# Changing a nanobody against UPF0102 protein DES45_104417

The target was the Hyphomicrobiales UPF0102 protein DES45_104417, or possibly one domain of it: MRNALERRRATFLRGLGAERVALLFLLMKGYRPLARRYAAAGGEIDLIVMRGDTIAFVEVKARGLMDDALAAITPAKRRRFSRAARAWLSRHPWAATKTWRADAVFVAPRRWPRHLPAAFELEMS

The starting binder was a 121-residue nanobody: QVQLQESGGGLEQPGGSLRLSCATSGVDFEDSIIGWYRQAPGKQRELVATFFFFGFTGYADFVEGRFTISRDNAKNTVYLQMNGLRPEDTAVYYCHALEFDLDALRVTDYWGQGTQVTVSS

Computed backbone of the complex, before any changes:
């Protein structure tokens, strides 16, 4: 059952946009931002964040059911995403000693974001 | 200068209750995320509960509805009401404030000194 507070929450989240909602959620989980909307090598990564020894390259999905949104990350998209991740890593040699992971964050109206660590494998070679 | 001061910890029996307080100064409640973390001996510090703007709250799964975060803006104080305490809740509880500028990608963490919560077995 929704109430006025939950409606205000939903309106606030929509006003920020899905990417910023995802970033705020990741900040709460201890991640810190390294890049936003990174584009390179014909691919794009919505967020690049770090927590401890892990660098997460993050795809933000703003709509649809989680299973459908995850299926929409096609092999071709994963390849483009991975190219962008490799490009970012080549420009940040300090990151070579970290663990690299591809994550997804699902943002839907009136719901907490859901973070799926290791949503797919990065193609690093 | 941001300052965070926790209080309200102590020794309790299983099933008991405690109310933690975090008095803040130098924190802009509208532009900060304020929450509670805990650290048990030999474990990593973990999120317990987070308070956002306009009544937004988040809880770790292990809370299972037992804890409630709230705030009193007039007193610049954030609270954690802890009910149904269990021995595994034994930890140092830290108040945390996160200052951020999402466009500049700038994030600064502030931590309190911590308050011990001990739940006897």
């Amino acid at each position: 059952m929704r109430n006025a507070l939950e409606r205000r929450r939903a309106t606030f989240l929509r006003g920020l946009g899905a990417e910023r909602v995802a970033l705020l959620f990741l900040l709460m989980k201890g991640y810190r931002p390294l890049a936003r909307r990174y584009a390179a090598a014909g691919g794009e990564i919505d967020l690049i964040v770090m927590r401890g020894d892990t660098i997460a390259f993050v795809e933000v999905k703003a709509r649809g059911l989680m299973d459908d949104a995850l299926a929409a990350i096609t092999p071709a998209k994963r390849r483009r995403f991975s190219r962008a991740a490799r490009a970012w890593l080549s420009r940040h040699p300090w990151a070579a000693t970290k663990t690299w992971r591809a994550d997804a964050v699902f943002v839907a109206p009136r719901r907490w974001p859901r973070h799926l660590p290791a949503a797919f494998e990065l193609e690093m070679s | 200068q941001v300052q965070l001061q926790e209080s309200g910890g102590g020794l309790e029996q299983p099933g008991g209750s405690l109310r933690l307080s975090c008095a803040t100064s130098g924190v802009d409640f509208e532009d900060s995320i304020i929450g509670w973390y805990r650290q048990a001996p030999g474990k990593q510090r973990e999120l317990v509960a987070t308070f956002f703007f306009f009544g937004f709250t988040g809880y770790a799964d292990f809370v299972e509805g037992r804890f409630t975060i709230s705030r009193d803006n007039a007193k610049n104080t954030v609270y954690l009401q802890m009910n149904g305490l269990r021995p595994e809740d034994t930890a140092v509880y830290y108040c945390h404030a996160l200052e951020f500028d999402l466009d500049a990608l700038r994030v600064t963490d502030y931590w309190g000194q911590g308050t011990q919560v001990t739940v006897s077995s």

The site on the target combined a largely hydrophobic helical surface (Phe12, Leu13, Leu23, Leu24, Leu27, Met28) with Trp112, Pro33 and Ala35, bordered by Arg20, Arg32 and Arg36. The nanobody met it mainly through its binding loops, CDR1 to CDR3.

All structures here were modelled, and every statement about binding rests on a computed assessment of the interface, not on measurement. Each design changed the nanobody that was the running best, initially the starting one, and was compared with it. Numbering is sequential along each chain and follows no antibody scheme.

## 1. Phe56Leu

Phe56, in CDR2, rested against the target's Leu13. Shrinking it to leucine left predicted binding about the same, and the change was not kept. Leu56 had no steady contact, while the nanobody's Ile33 picked up target Leu24. The ring apparently contributed little in this pose.

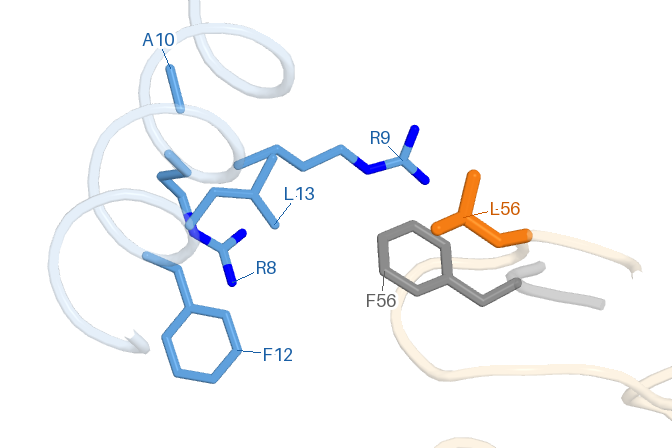
Phe56Leu near target Phe12 and Leu13, with the old side chain gray, the new one orange and target residues blue. Only one of the repeated predictions is pictured each time, with dashes for its possible hydrogen bonds; the description keeps to bonds found in a majority of the models.

## 2. Asp109Glu

Asp109, in CDR3, formed a salt bridge with target Arg32. Glutamate was predicted to diminish binding, so aspartate stayed. The complex could not be modelled with confidence. Since the charge was preserved, the extra methylene may have misplaced the carboxylate.

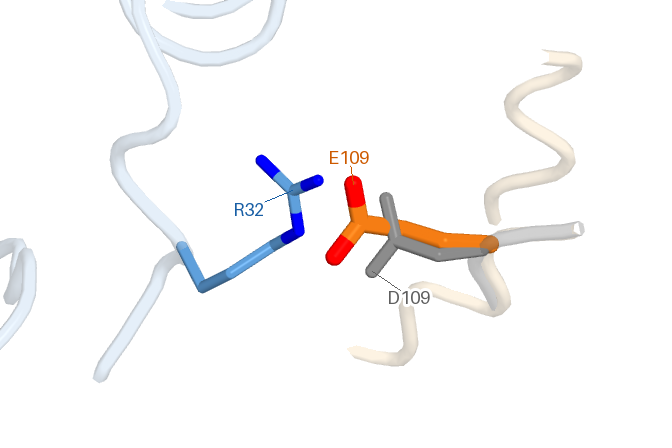
Asp109Glu beside target Arg32, with the variant laid onto the earlier pose.

## 3. Ile33Trp, His96Gln and Val107Met

Ile33, in CDR1, touched target Met28. In CDR3, His96 had no steady partner, and Val107 lay against target Leu27, Arg32 and Pro33. Together the changes were predicted to diminish binding sharply and were dropped. No reliable pose emerged. Two larger side chains may have crowded the interface, but no single change could be blamed.

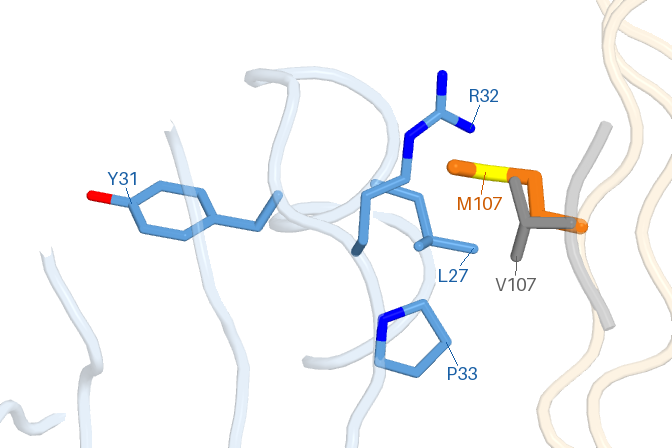
Val107Met among target Leu27, Tyr31, Arg32 and Pro33.

## 4. Phe100Tyr

The ring of CDR3's Phe100 covered target Leu24 and Leu27. Adding a hydroxyl made little difference to predicted binding, and the running best stood. Tyrosine kept both contacts, suggesting that the shared ring did the work, though the nanobody's Phe52 lost target Trp112.

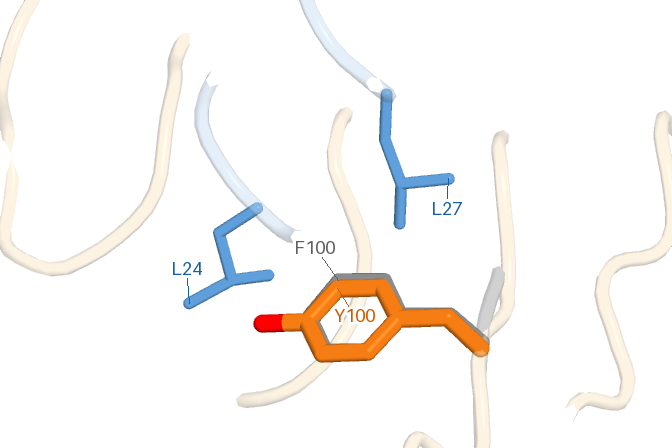
Phe100Tyr beside target Leu24 and Leu27.

## 5. Phe100Arg

Here the same ring, lying on the target's two leucines, became arginine. This was predicted to diminish binding greatly and was discarded. The pose became uncertain. A positive charge probably suited neither the hydrophobic patch nor its arginine-rich surroundings.

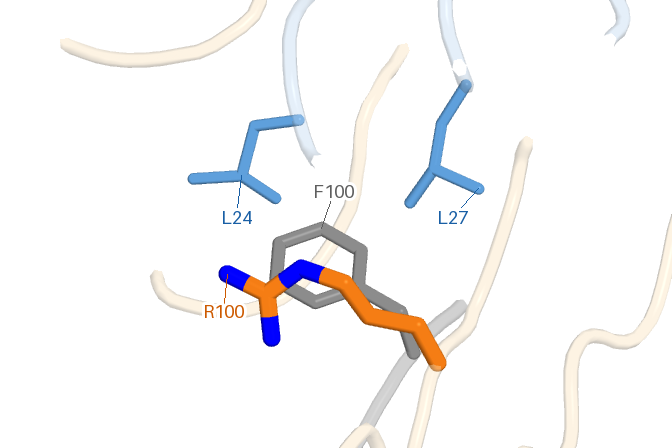
Phe100Arg beside target Leu24 and Leu27.

## 6. Leu105Glu

Leu105, in CDR3, packed against Pro33, Ala35 and Arg36 on a target strand. With glutamate predicted to diminish binding, leucine was retained. The model gave no dependable arrangement. Despite the nearby arginine, this spot seemed to need nonpolar packing more than an opposite charge.

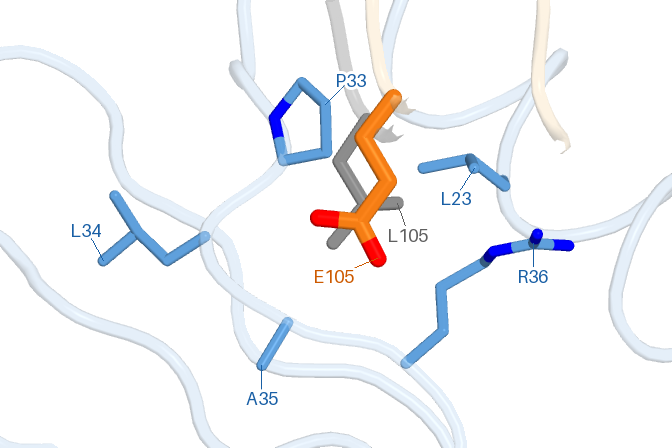
Leu105Glu near target Pro33, Ala35 and Arg36.

## 7. Asp103Tyr

CDR3's Asp103 formed salt bridges with both Arg20 and Arg36 of the target. Tyrosine was predicted to diminish binding and was not adopted. Its placement was unresolved, but a bulky neutral ring presumably could not replace a carboxylate shared between two positive charges.

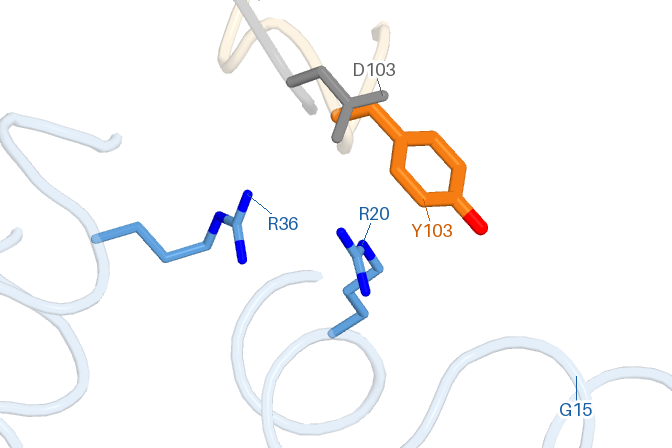
Asp103Tyr near target Arg20 and Arg36.

## 8. Phe53Val, Phe54Leu and Phe100Tyr

In CDR2, Phe53 touched target Phe12 and Phe54 only grazed target Leu5, while CDR3's Phe100 covered target Leu24 and Leu27. The combination was predicted to boost binding and became the running best.

Val53 now met target Leu16 and Leu24, Leu54 met Leu13 and Val21, and Tyr100 kept Leu24. The nanobody's Ile33 and Phe52 also reached target Leu24, with Phe52 adding Val21. Smaller side chains may have let CDR2 settle against the helix. Phe100Tyr had been neutral alone, but the individual contributions here were not separated.

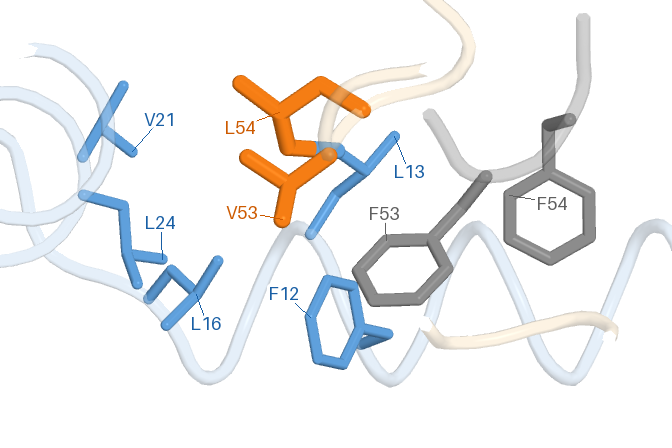
Phe53Val and Phe54Leu near target Leu13, Leu16, Val21 and Leu24, with the old binder laid onto the new pose.

## 9. Asp31Ser

Asp31, in CDR1, had no steady contact with the target. Predicted binding was essentially unchanged with serine, which was not carried forward. Ser31 found no partner either, consistent with a position outside the interface.

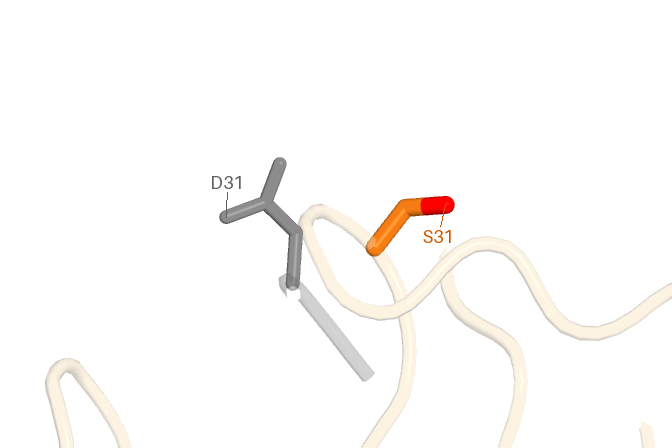
Asp31Ser, with no target residue close enough to be drawn.

## 10. Gly58Asn

Gly58, in CDR2, merely brushed target Trp112. Asparagine was predicted to boost binding, making this the running best.

The pose shifted. Asn58 hydrogen-bonded to the backbone of target Met28 and packed against Met28 and Lys29. The nanobody's Thr50 also bonded to that backbone, while its framework Tyr37 let go. Its Ile33 gained target Leu27 and its Leu47 gained Lys29, whereas Phe52 left target Val21 and Phe25. Backbone carbonyls at a helix end often lack partners, so an amide side chain plausibly anchored the nanobody there.

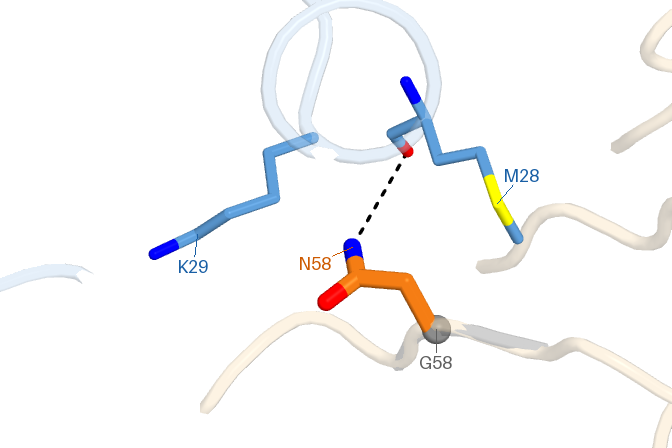
Gly58Asn beside target Met28 and Lys29, with the old binder laid onto the new pose.

## 11. Asp109Ile

Asp109 still paired with target Arg32. Isoleucine, predicted to diminish binding severely, was rejected. It made no steady contact, and the pose moved: the nanobody's Phe52 and Asn58 met target Trp112, while the recent contacts of its Ile33, Leu47 and Thr50 disappeared. The salt bridge had probably helped position the whole nanobody.

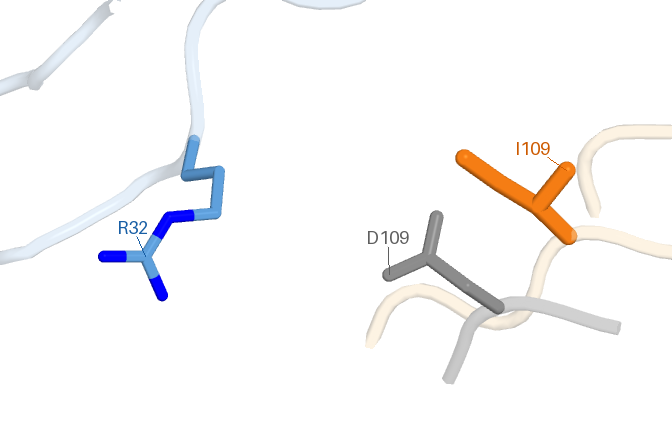
Asp109Ile near target Arg32.

## 12. Leu54Tyr, Leu102Tyr and Asp109Ala

Leu54 now lay against target Leu5, Arg8, Arg9 and Phe12, with a backbone hydrogen bond to Arg9. CDR3's Leu102 touched target Arg20 and Leu23 and bonded through its backbone to Arg36, while Asp109 held Arg32. The trio was predicted to diminish binding greatly and was set aside. No trustworthy pose was found. Losing Asp109 might have sufficed, so the tyrosines' effects remained unknown.

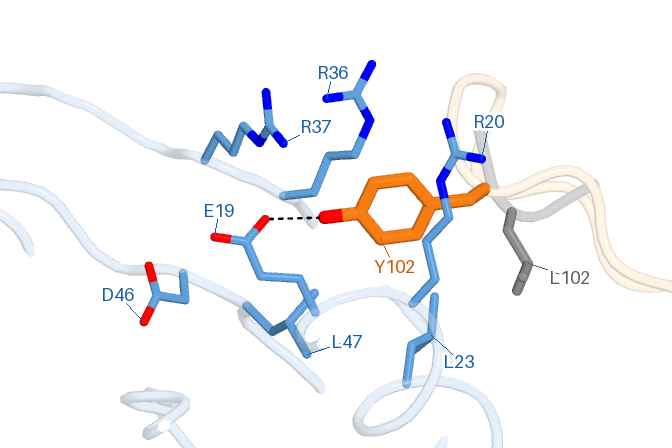
Leu102Tyr near target Arg20, Leu23 and Arg36.

## 13. Phe52Glu, Leu54Ala and Phe56Ile

In CDR2, Phe52 touched target Phe12, Leu24 and Met28, and Leu54 lay on Leu5, Arg8, Arg9 and Phe12. Phe56 now spanned target Arg9, Phe12, Leu13, Met28 and Trp112. These changes were predicted to diminish binding steeply, and none was kept.

The nanobody moved: Glu52 only skimmed target Pro33 and Leu34, Ala54 had no steady partner, and Ile56 landed on target Trp94. Removing so much hydrophobic surface while adding a charge probably dislodged the loop, though no change was isolated.

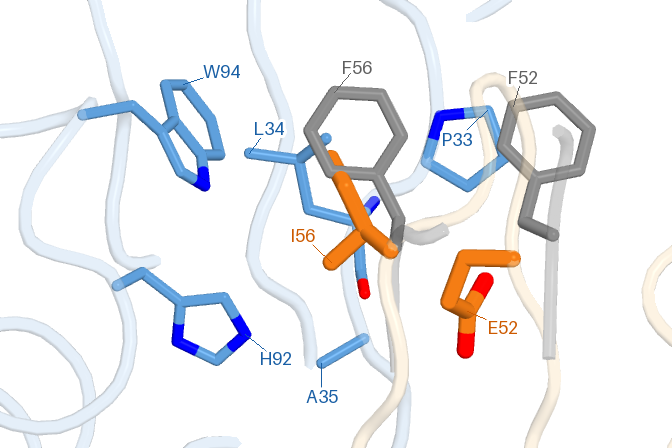
Phe52Glu and Phe56Ile near target Pro33, Leu34 and Trp94, with the old binder laid onto the new pose.

## 14. Asp109Gln

The aspartate paired with target Arg32 became a neutral amide. A large drop in binding was predicted, so the running best remained. Gln109 had no steady contact, and the pose shifted toward target Trp112, losing the same contacts as with isoleucine. Alongside the glutamate result, this suggested that both charge and short reach mattered.

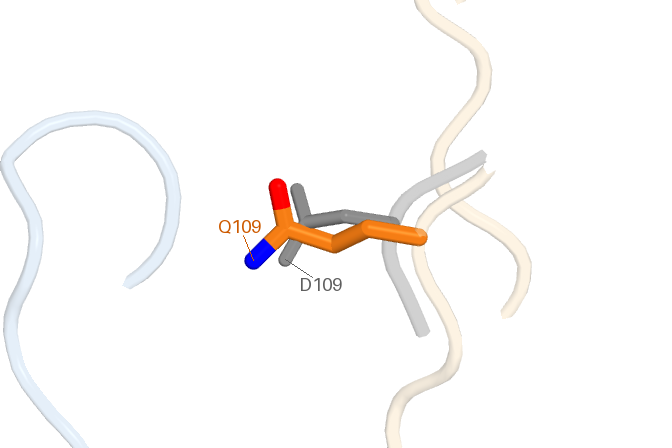
Asp109Gln, with the old binder laid onto the new pose and no target residue close enough to be drawn.

## 15. Ile33Tyr

Ile33 sat against target Leu24, Leu27 and Met28. Tyrosine was predicted to diminish binding substantially and was dropped. It kept the latter two contacts and hydrogen-bonded to the backbone of Leu24. However, the nanobody's Thr50 lost its bond to target Met28, Asn58 lost Lys29, and Leu54 lost Leu5. The larger ring probably disturbed its neighbours more than one new bond could repay.

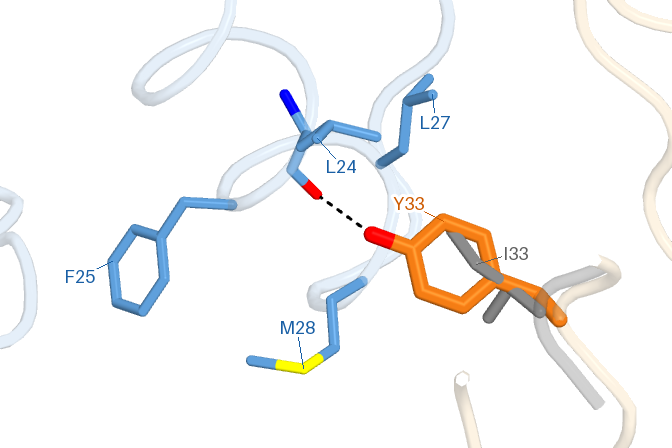
Ile33Tyr among target Leu24, Phe25, Leu27 and Met28.

## 16. Phe56Leu

The change from design 1 now met a Phe56 packed against target Arg9, Phe12, Leu13, Met28 and Trp112. This time it was predicted to diminish binding sharply, and phenylalanine stayed. Leu56 kept only Trp112, and the pose shifted, breaking the Thr50 bond to target Met28. A ring that had been dispensable at the edge had apparently become central once the loop was reseated.

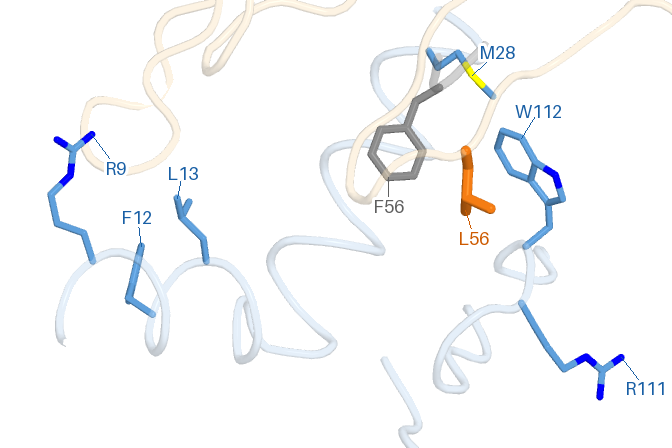
Phe56Leu near target Arg9, Phe12, Leu13, Met28 and Trp112.

## 17. Phe52Ala

Phe52 packed against target Phe12, Leu24 and Met28. Cutting it back to alanine was predicted to boost binding, and the change was kept. Ala52 touched only Met28, while the nanobody's Leu102 gained target Leu24 and its Val107 lost Arg32. The contacts did not clearly explain the gain, although removing the ring may have eased crowding.

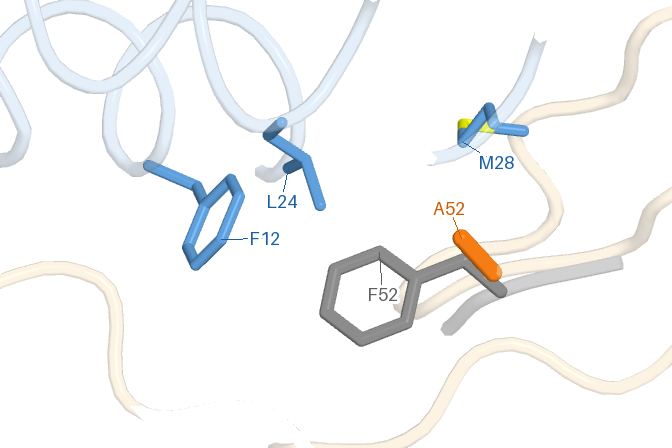
Phe52Ala near target Phe12, Leu24 and Met28.

## What this target wants from a binder

Design 17 was the best overall, with a confidently modelled interface and predicted binding far stronger than at the start. It carried Phe52Ala, Phe53Val, Phe54Leu, Gly58Asn and Phe100Tyr: QVQLQESGGGLEQPGGSLRLSCATSGVDFEDSIIGWYRQAPGKQRELVATFAVLGFTNYADFVEGRFTISRDNAKNTVYLQMNGLRPEDTAVYYCHALEYDLDALRVTDYWGQGTQVTVSS

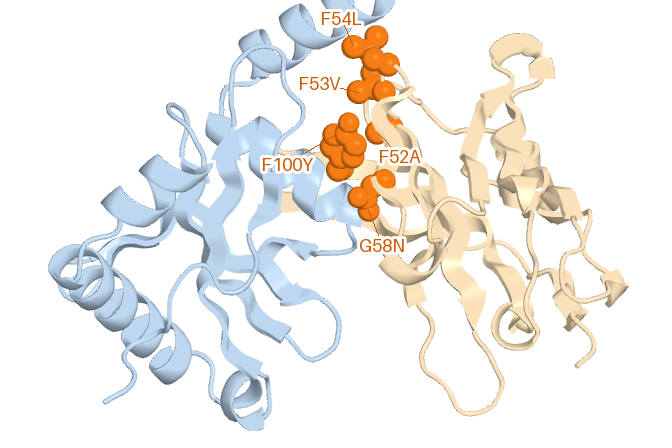
The final complex, with the target pale blue, the nanobody pale orange and side chains that differ from the start as orange spheres.

The predictions favored a hydrophobic centre of well-matched sizes. On the nanobody, this meant compact Ile33 and an aromatic ring at 100 over target Leu24 and Leu27, and Leu105 against target Pro33 and Ala35. In CDR2, they favored a small Ala52 and the ring of Phe56 between target Phe12, Met28 and Trp112, alongside Val53 and Leu54, which were only assessed together.

Around that centre, they favored precise polar anchors: Asn58 and Thr50 on the backbone of target Met28, Asp103 between target Arg20 and Arg36, and specifically aspartate at 109 for target Arg32. They argued against removing those acids, lengthening Asp109, placing a charge at 100 or 105, enlarging Ile33, or shrinking Phe56 once it was fully engaged.